Researcher: The target is aminoglycoside 6'-N-acetyltransferase I from Clostridiaceae: MGAAQCGLRKGYVEGTNSTHVGYLEAIYVIEEFLNNSIASMLCKSCEKWAMEIGCKEFASDCELTNRESLEFHLSIGFAEANRIICLTKKLIK

The starting minibinder is: SLVVLSQSFLKELAEILGIEDPEEVLDAIRNGDISFEEVVELFEKVLERLRERGEPTPPIPVEEN

Predicted starting complex, target first:
Amino acid sequence: MGAAQCGLRKGYVEGTNSTHVGYLEAIYVIEEFLNNSIASMLCKSCEKWAMEIGCKEFASDCELTNRESLEFHLSIGFAEANRIICLTKKLIK
Amino acid sequence: SLVVLSQSFLKELAEILGIEDPEEVLDAIRNGDISFEEVVELFEKVLERLRERGEPTPPIPVEEN
């Protein structure tokens, strides 16, 4: 058993050149089905959806410390595009 | 289990669950503390939040078996 969620992202997506990018938001597969065939099939369905709505690129992201997610993405054809450091500053009077 | 979450999706899940640490959300799902059916329900809740913001999303994917 497994589930996935994808969507469309407009504007800038790290590592892409399109204005409309299909985006993999979530996959969950229970341990009994961890051969990656279920997760790969779910991702391919998301890719097909993205292609049907006109996307030429498909992207995702994950926490730097989520090694399982990174390894999974690489195993199904994603390439690492960039790593970034996010910086913030509070504006308190 | 395999848990793949974008940063924005993880943030929304953490907010729904009232959890400040995103790693705790990931661990709860990995350890089976949250059942498959509960995870699917959570995914649906995040989808509803995104739809309320006017962002286009596909239908929730069908379960395999």
């Amino acid at each position: 058993m497994g589930a996935a969620q994808c969507g469309l992202r407009k504007g800038y997506v790290e590592g892409t050149n399109s204005t409309h990018v299909g985006y993999l938001e979530a996959i969950y597969v229970i341990e009994e089905f961890l051969n990656n065939s279920i997760a790969s099939m779910l991702c391919k369905s998301c890719e097909k959806w993205a292609m049907e709505i006109g996307c030429k690129e498909f992207a995702s992201d994950c926490e730097l410390t989520n090694r399982e997610s990174l390894e999974f993405h690489l195993s199904i054809g994603f390439a690492e595009a960039n790593r970034i450091i996010c910086l913030t500053k509070k504006l308190i009077k | 289990s395999l848990v793949v979450l974008s940063q924005s999706f993880l943030k929304e899940l953490a907010e729904i669950l009232g959890i400040e640490d995103p790693e705790e959300v990931l661990d709860a799902i990995r350890n089976g503390d949250i059942s498959f059916e509960e995870v699917v329900e959570l995914f649906e809740k995040v989808l509803e939040r995104l739809r309320e913001r006017g962002e286009p999303t596909p239908p929730i994917p069908v379960e395999e078996n």

Where do they meet?

Modeller: The binder's first strand pairs with the target strand spanning E25 to V29. Its helices cover target A26 and Y28 and reach toward D61 and E68, while its tail follows the target's N-terminal strand. All structures and outcomes here are computed, with nothing measured in an assay.

Researcher: What does F9M/R30K/P58I do to the binder?

Modeller: Helical F9 rests on target Q5, E25 and A26, helical R30 bonds with target N66 and E68, and loop P58 meets target C6, G7 and W49. Predicted binding is essentially unchanged, so the parent sequence stays. M9 keeps the same partners, K30 the E68 salt bridge, and I58 only W49. Similar chemistry probably suffices.

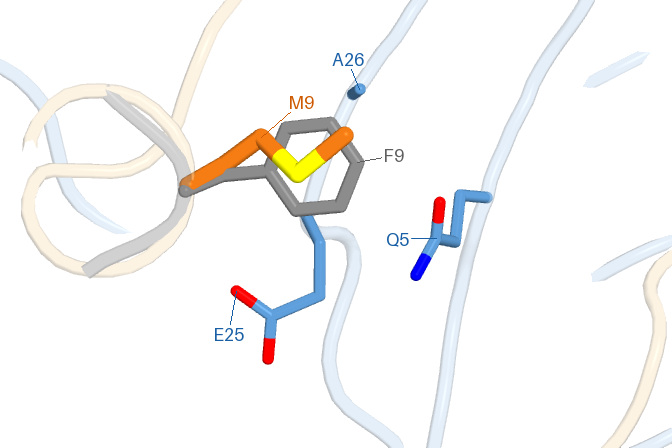
F9M is shown with the old side chain gray, the new one orange, and target Q5, E25 and A26 blue. Throughout, dashed lines are the polar contacts of just the one model drawn; a bond that most other predictions lack is treated as absent in the text.

Researcher: And I29E/P58V, where I29 in the second helix leans on target Y28?

Modeller: Predicted affinity falls. E29 still touches Y28 and adds a hydrogen bond, but V58 loses proline's contacts. Either a loosened loop or a partly buried charge could be responsible.

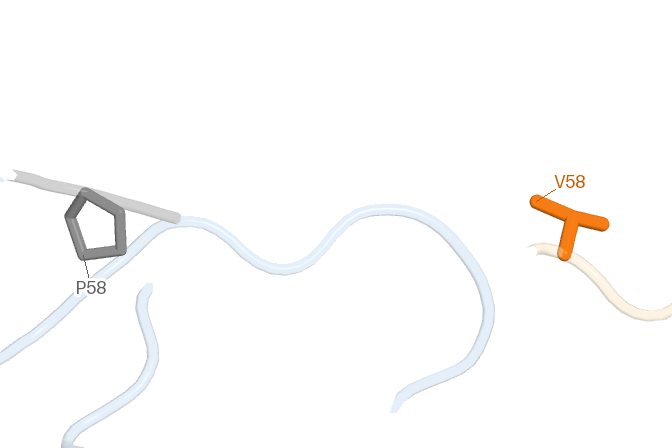
P58V is shown with the old binder laid onto the new pose.

Researcher: What about R30N/F43Y? F43, in the third helix, covers target A3, A26 and Y28.

Modeller: Predicted affinity falls sharply, and the binder cannot be placed reliably. Losing R30's charge and reach might hurt, as might burying a hydroxyl.

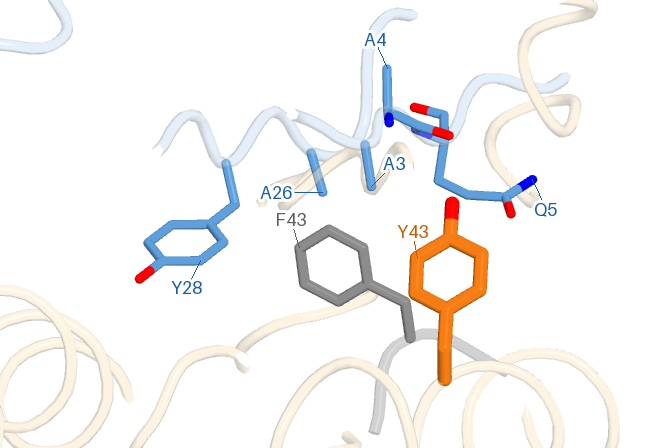
F43Y is overlaid on the earlier pose beside target A3, A26 and Y28.

Researcher: L2 pairs with target V29 and touches F72. How does L2V fare?

Modeller: Predicted binding is about the same. V2 retains both and meets target N35 and A39, so a smaller hydrophobic residue seems adequate.

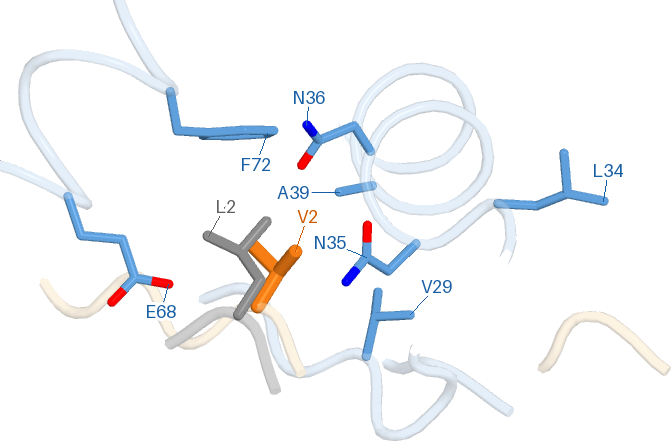
L2V appears among target V29, N35, A39 and F72.

Researcher: S8, in the first helix, hydrogen-bonds to target R9 and E25. What happens with S8R?

Modeller: Predicted affinity rises, making this the parent sequence. R8 lies against target R9 despite their like charges, binder L47 gains target Q5, and binder R30 loses its salt bridge. Nearby target E25 may offset the repulsion, though the contacts don't clearly explain the gain.

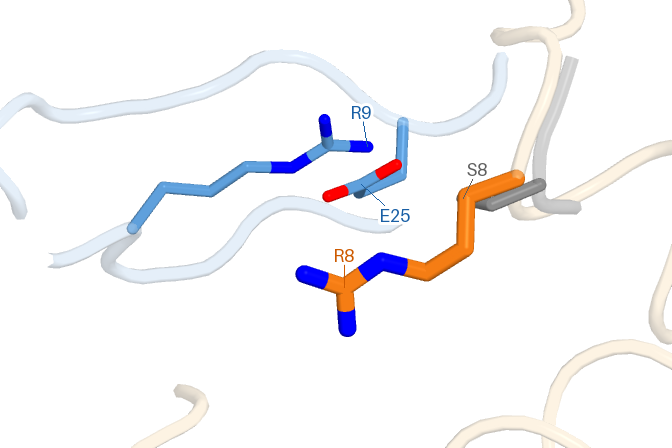
S8R is drawn with target R9 and E25.

Researcher: In the tail, I60 grazes target A3, A4 and Q5, and E64 now touches target M1. What of I60L/E64L?

Modeller: This variant comes out ahead in the prediction and is carried forward. L60 has no stable partner, but L64 pairs with target G2's backbone and nestles against I38, M41 and L42. That greasy patch plausibly prefers leucine to glutamate, although neither swap is isolated.

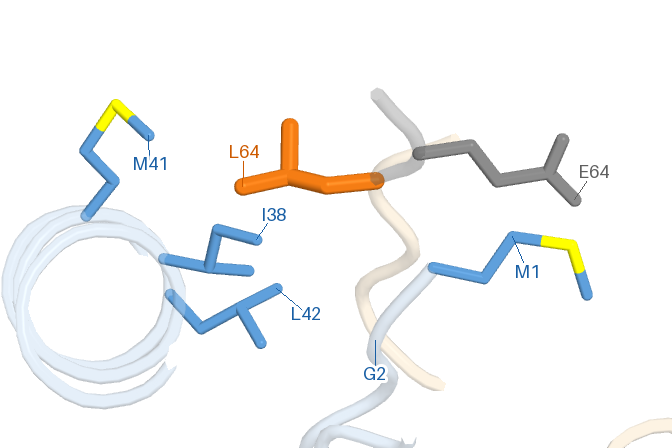
E64L sits beside target G2, I38, M41 and L42.

Researcher: And S6A/I29W? Loop S6 bonds to target E25 through backbone and side chain, while I29 contacts target Y28.

Modeller: Predicted binding is greatly reduced, with no dependable pose. Alanine removes a bonding hydroxyl and tryptophan may crowd Y28; either could explain it.

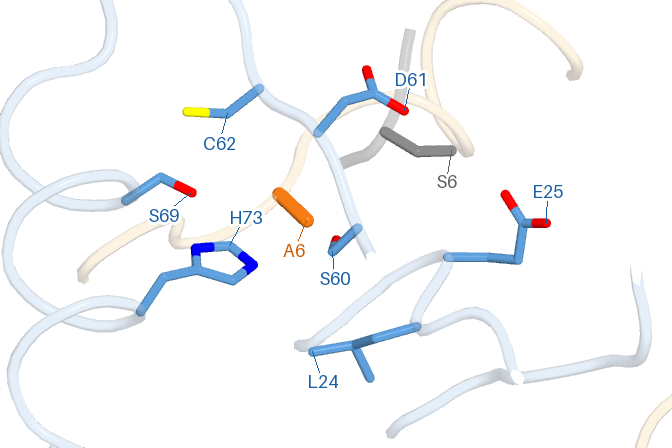
S6A is overlaid on the earlier pose near target L24, E25 and D61.

Researcher: What does Q7R/L26Y/P61T do?

Modeller: Helical Q7 makes a backbone hydrogen bond to target D61, helical L26 brushes target N66, and P61 in the second strand skims target A4 and Q5. Predicted affinity increases, and the swaps are kept. R7 adds a salt bridge to target E63, Y26 hydrogen-bonds to target N66, and T61 pairs with target A4 and touches L42. Binder E63 also pairs with target G2. Threonine supplies the backbone NH that proline lacks, possibly extending the sheet, but any of the swaps could contribute.

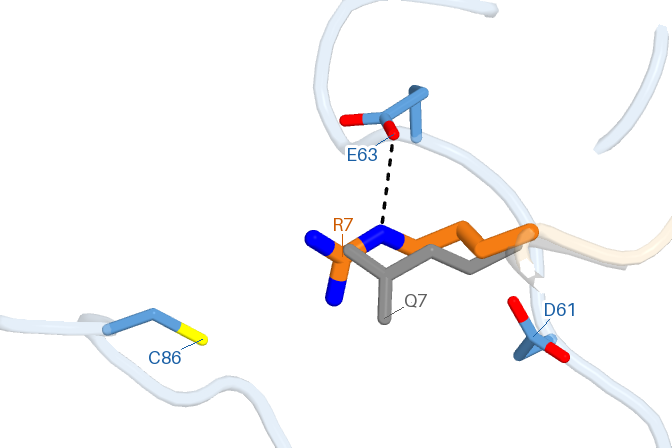
Q7R is shown with target D61, E63 and C86.

Researcher: How about V3F/R30H/P56L?

Modeller: Strand residue V3 touches target Y28, R30 again bridges to target E68, and loop P56 pairs with target L8 and rests on W49. Predicted affinity is much lower. F3 keeps Y28, but H30 and L56 have no lasting contacts, suggesting that separate anchors slip together.

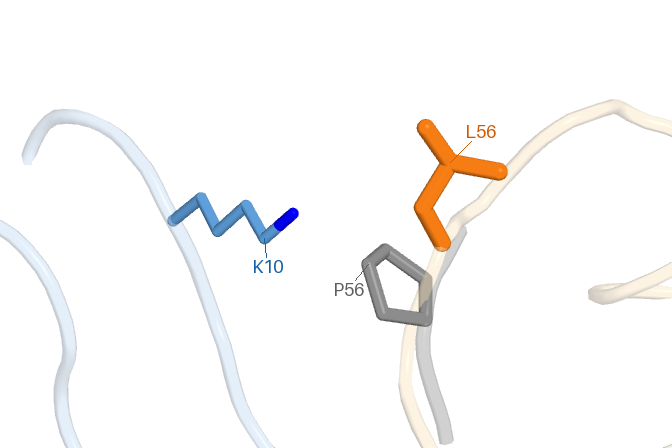
P56L appears near target K10, with the old binder laid onto the new pose.

Researcher: E44, in the third helix, has no persistent target contact. Does E44R matter?

Modeller: Predicted binding is effectively unchanged. R44 finds no partner either, which probably explains the tolerated charge reversal.

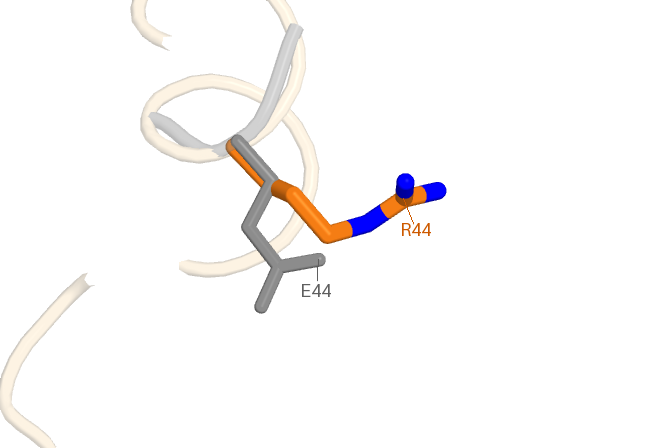
E44R is shown with no target residue close enough to draw.

Researcher: L47, in the same helix, leans on target Q5. What about L47G?

Modeller: Predicted affinity is higher, and this becomes the parent sequence. G47 hardly reaches Q5, but binder T57 now meets it, and binder L60 gains target A3 and A4. Removing bulk may let the tail settle closer.

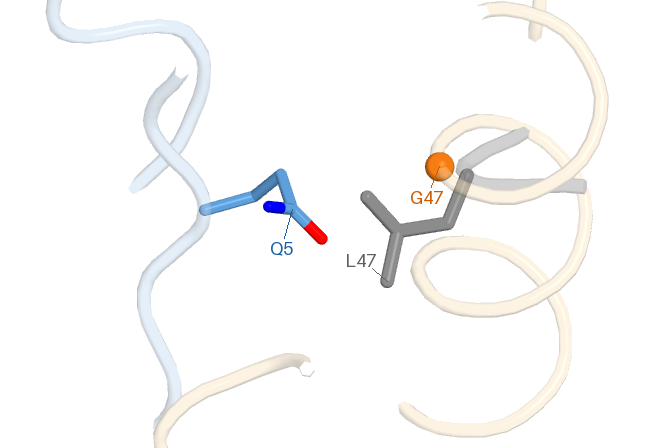
L47G is drawn beside target Q5.

Researcher: And E55S, at a loop position that grazes target L8?

Modeller: Predicted affinity holds about level. Serine also just brushes L8, so this side chain probably contributes little.

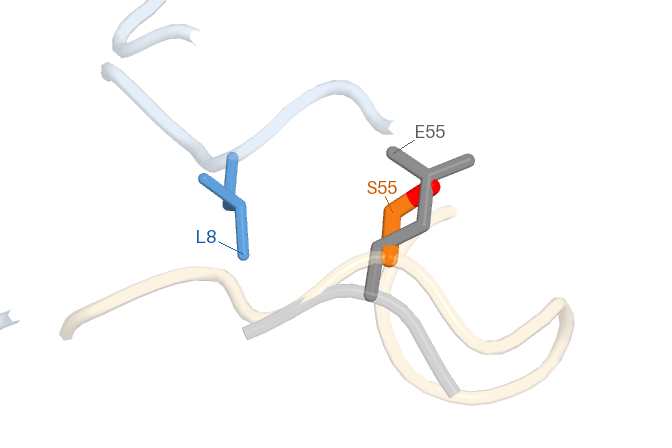
E55S appears next to target L8.

Researcher: T61 pairs with target A4 and touches L42. What does T61I change?

Modeller: Predicted binding stays much the same. I61 keeps both and adds target S45, suggesting that backbone pairing matters more than threonine's hydroxyl.

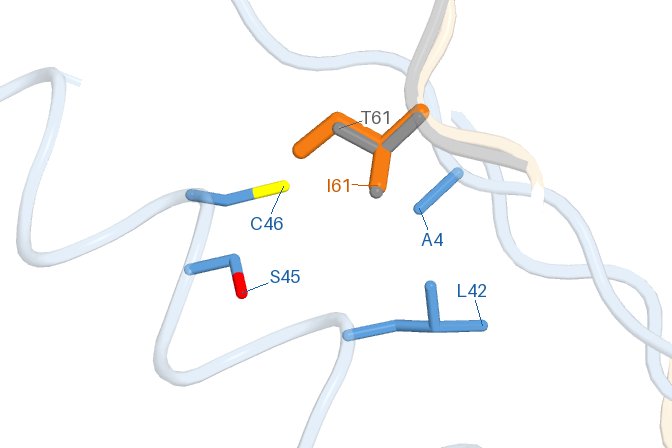
T61I is shown among target A4, L42, S45 and C46.

Researcher: What happens with L2H/P58Y?

Modeller: L2 pairs with target V29 and now contacts N35, E68 and F72; P58 has a backbone bond to target Q5 and touches C6 and W49. The variant comes out behind in the prediction. H2 keeps only V29 and F72, while Y58 pairs with target C6 and meets C46 and W49. Binder T57 loses target Q5, and binder L60 loses target A3. Histidine may be too polar, or tyrosine may displace the loop.

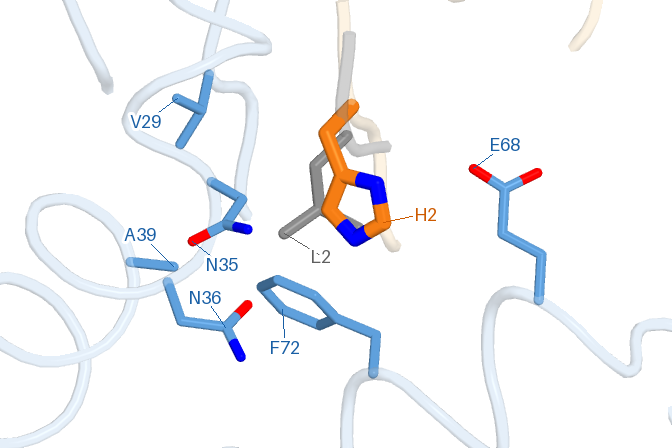
L2H is drawn with target V29, N35, E68 and F72.

Researcher: And P56T/T61I, where P56 holds target L8 and W49, and T61 holds target A4 and L42?

Modeller: There is no clear change in predicted binding. Those contacts persist, and I61 again adds target S45. Proline itself seems dispensable at 56 if the pairing survives.

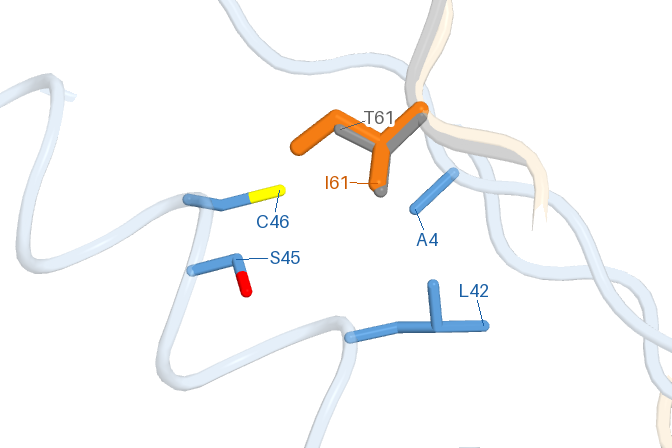
T61I appears beside target A4, L42 and S45.

Researcher: F36, in the third helix, covers target M1, G2, Y28 and I30. What about F36Y?

Modeller: Predicted affinity is about the same, so F36 stays. Y36 keeps that packing and hydrogen-bonds to target G2's backbone, perhaps only repaying the cost of taking its hydroxyl out of water.

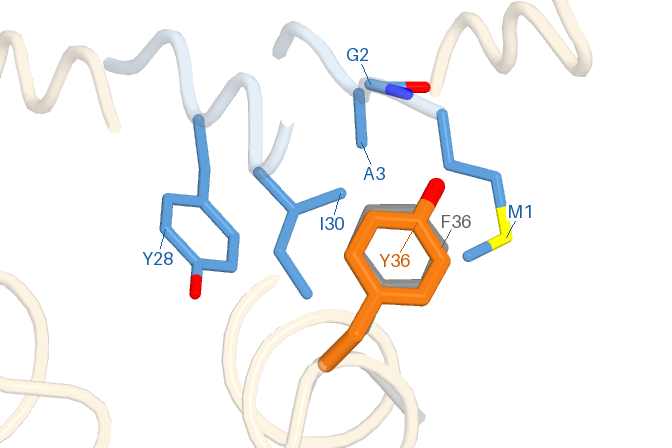
F36Y is shown with target M1, G2, Y28 and I30.

Researcher: Which design is best overall?

Modeller: The one carrying Q7R/S8R/L26Y/L47G/I60L/P61T/E64L, whose predicted affinity is far higher than at the start: SLVVLSRRFLKELAEILGIEDPEEVYDAIRNGDISFEEVVELFEKVGERLRERGEPTPPLTVELN

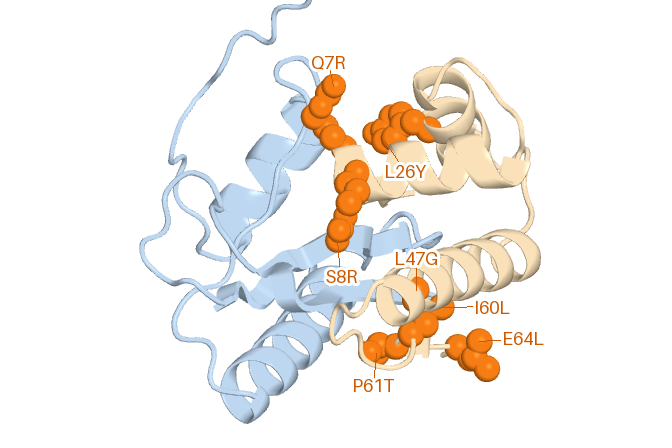
The final complex shows the target pale blue, the binder pale orange, and the changed side chains as orange spheres.

Researcher: What does this target want from a binder?

Modeller: The predictions favor backbone pairing at both ends: binder positions 2, 4 and 6 with target V29, I27 and E25, and positions 56, 61 and 63 with target L8, A4 and G2. Between them, hydrophobic binder residues I29, F36, V39 and F43 surround target Y28. Valine is tolerated at binder position 2, tyrosine at 36 and isoleucine at 61.

Single swaps support arginine at 8 and glycine at 47. Combined swaps favor arginine at 7 facing target E63, tyrosine at 26 facing target N66, a non-proline at 61, and leucine at 64.

The predictions disfavor I29E/P58V and L2H/P58Y, and strongly disfavor R30N/F43Y, S6A/I29W and V3F/R30H/P56L. Blame within each is uncertain, so the cautious choice keeps the binder's serine at 6, a positive charge at 30, a medium hydrophobic residue at 29 and the loop's hold on target L8 and W49.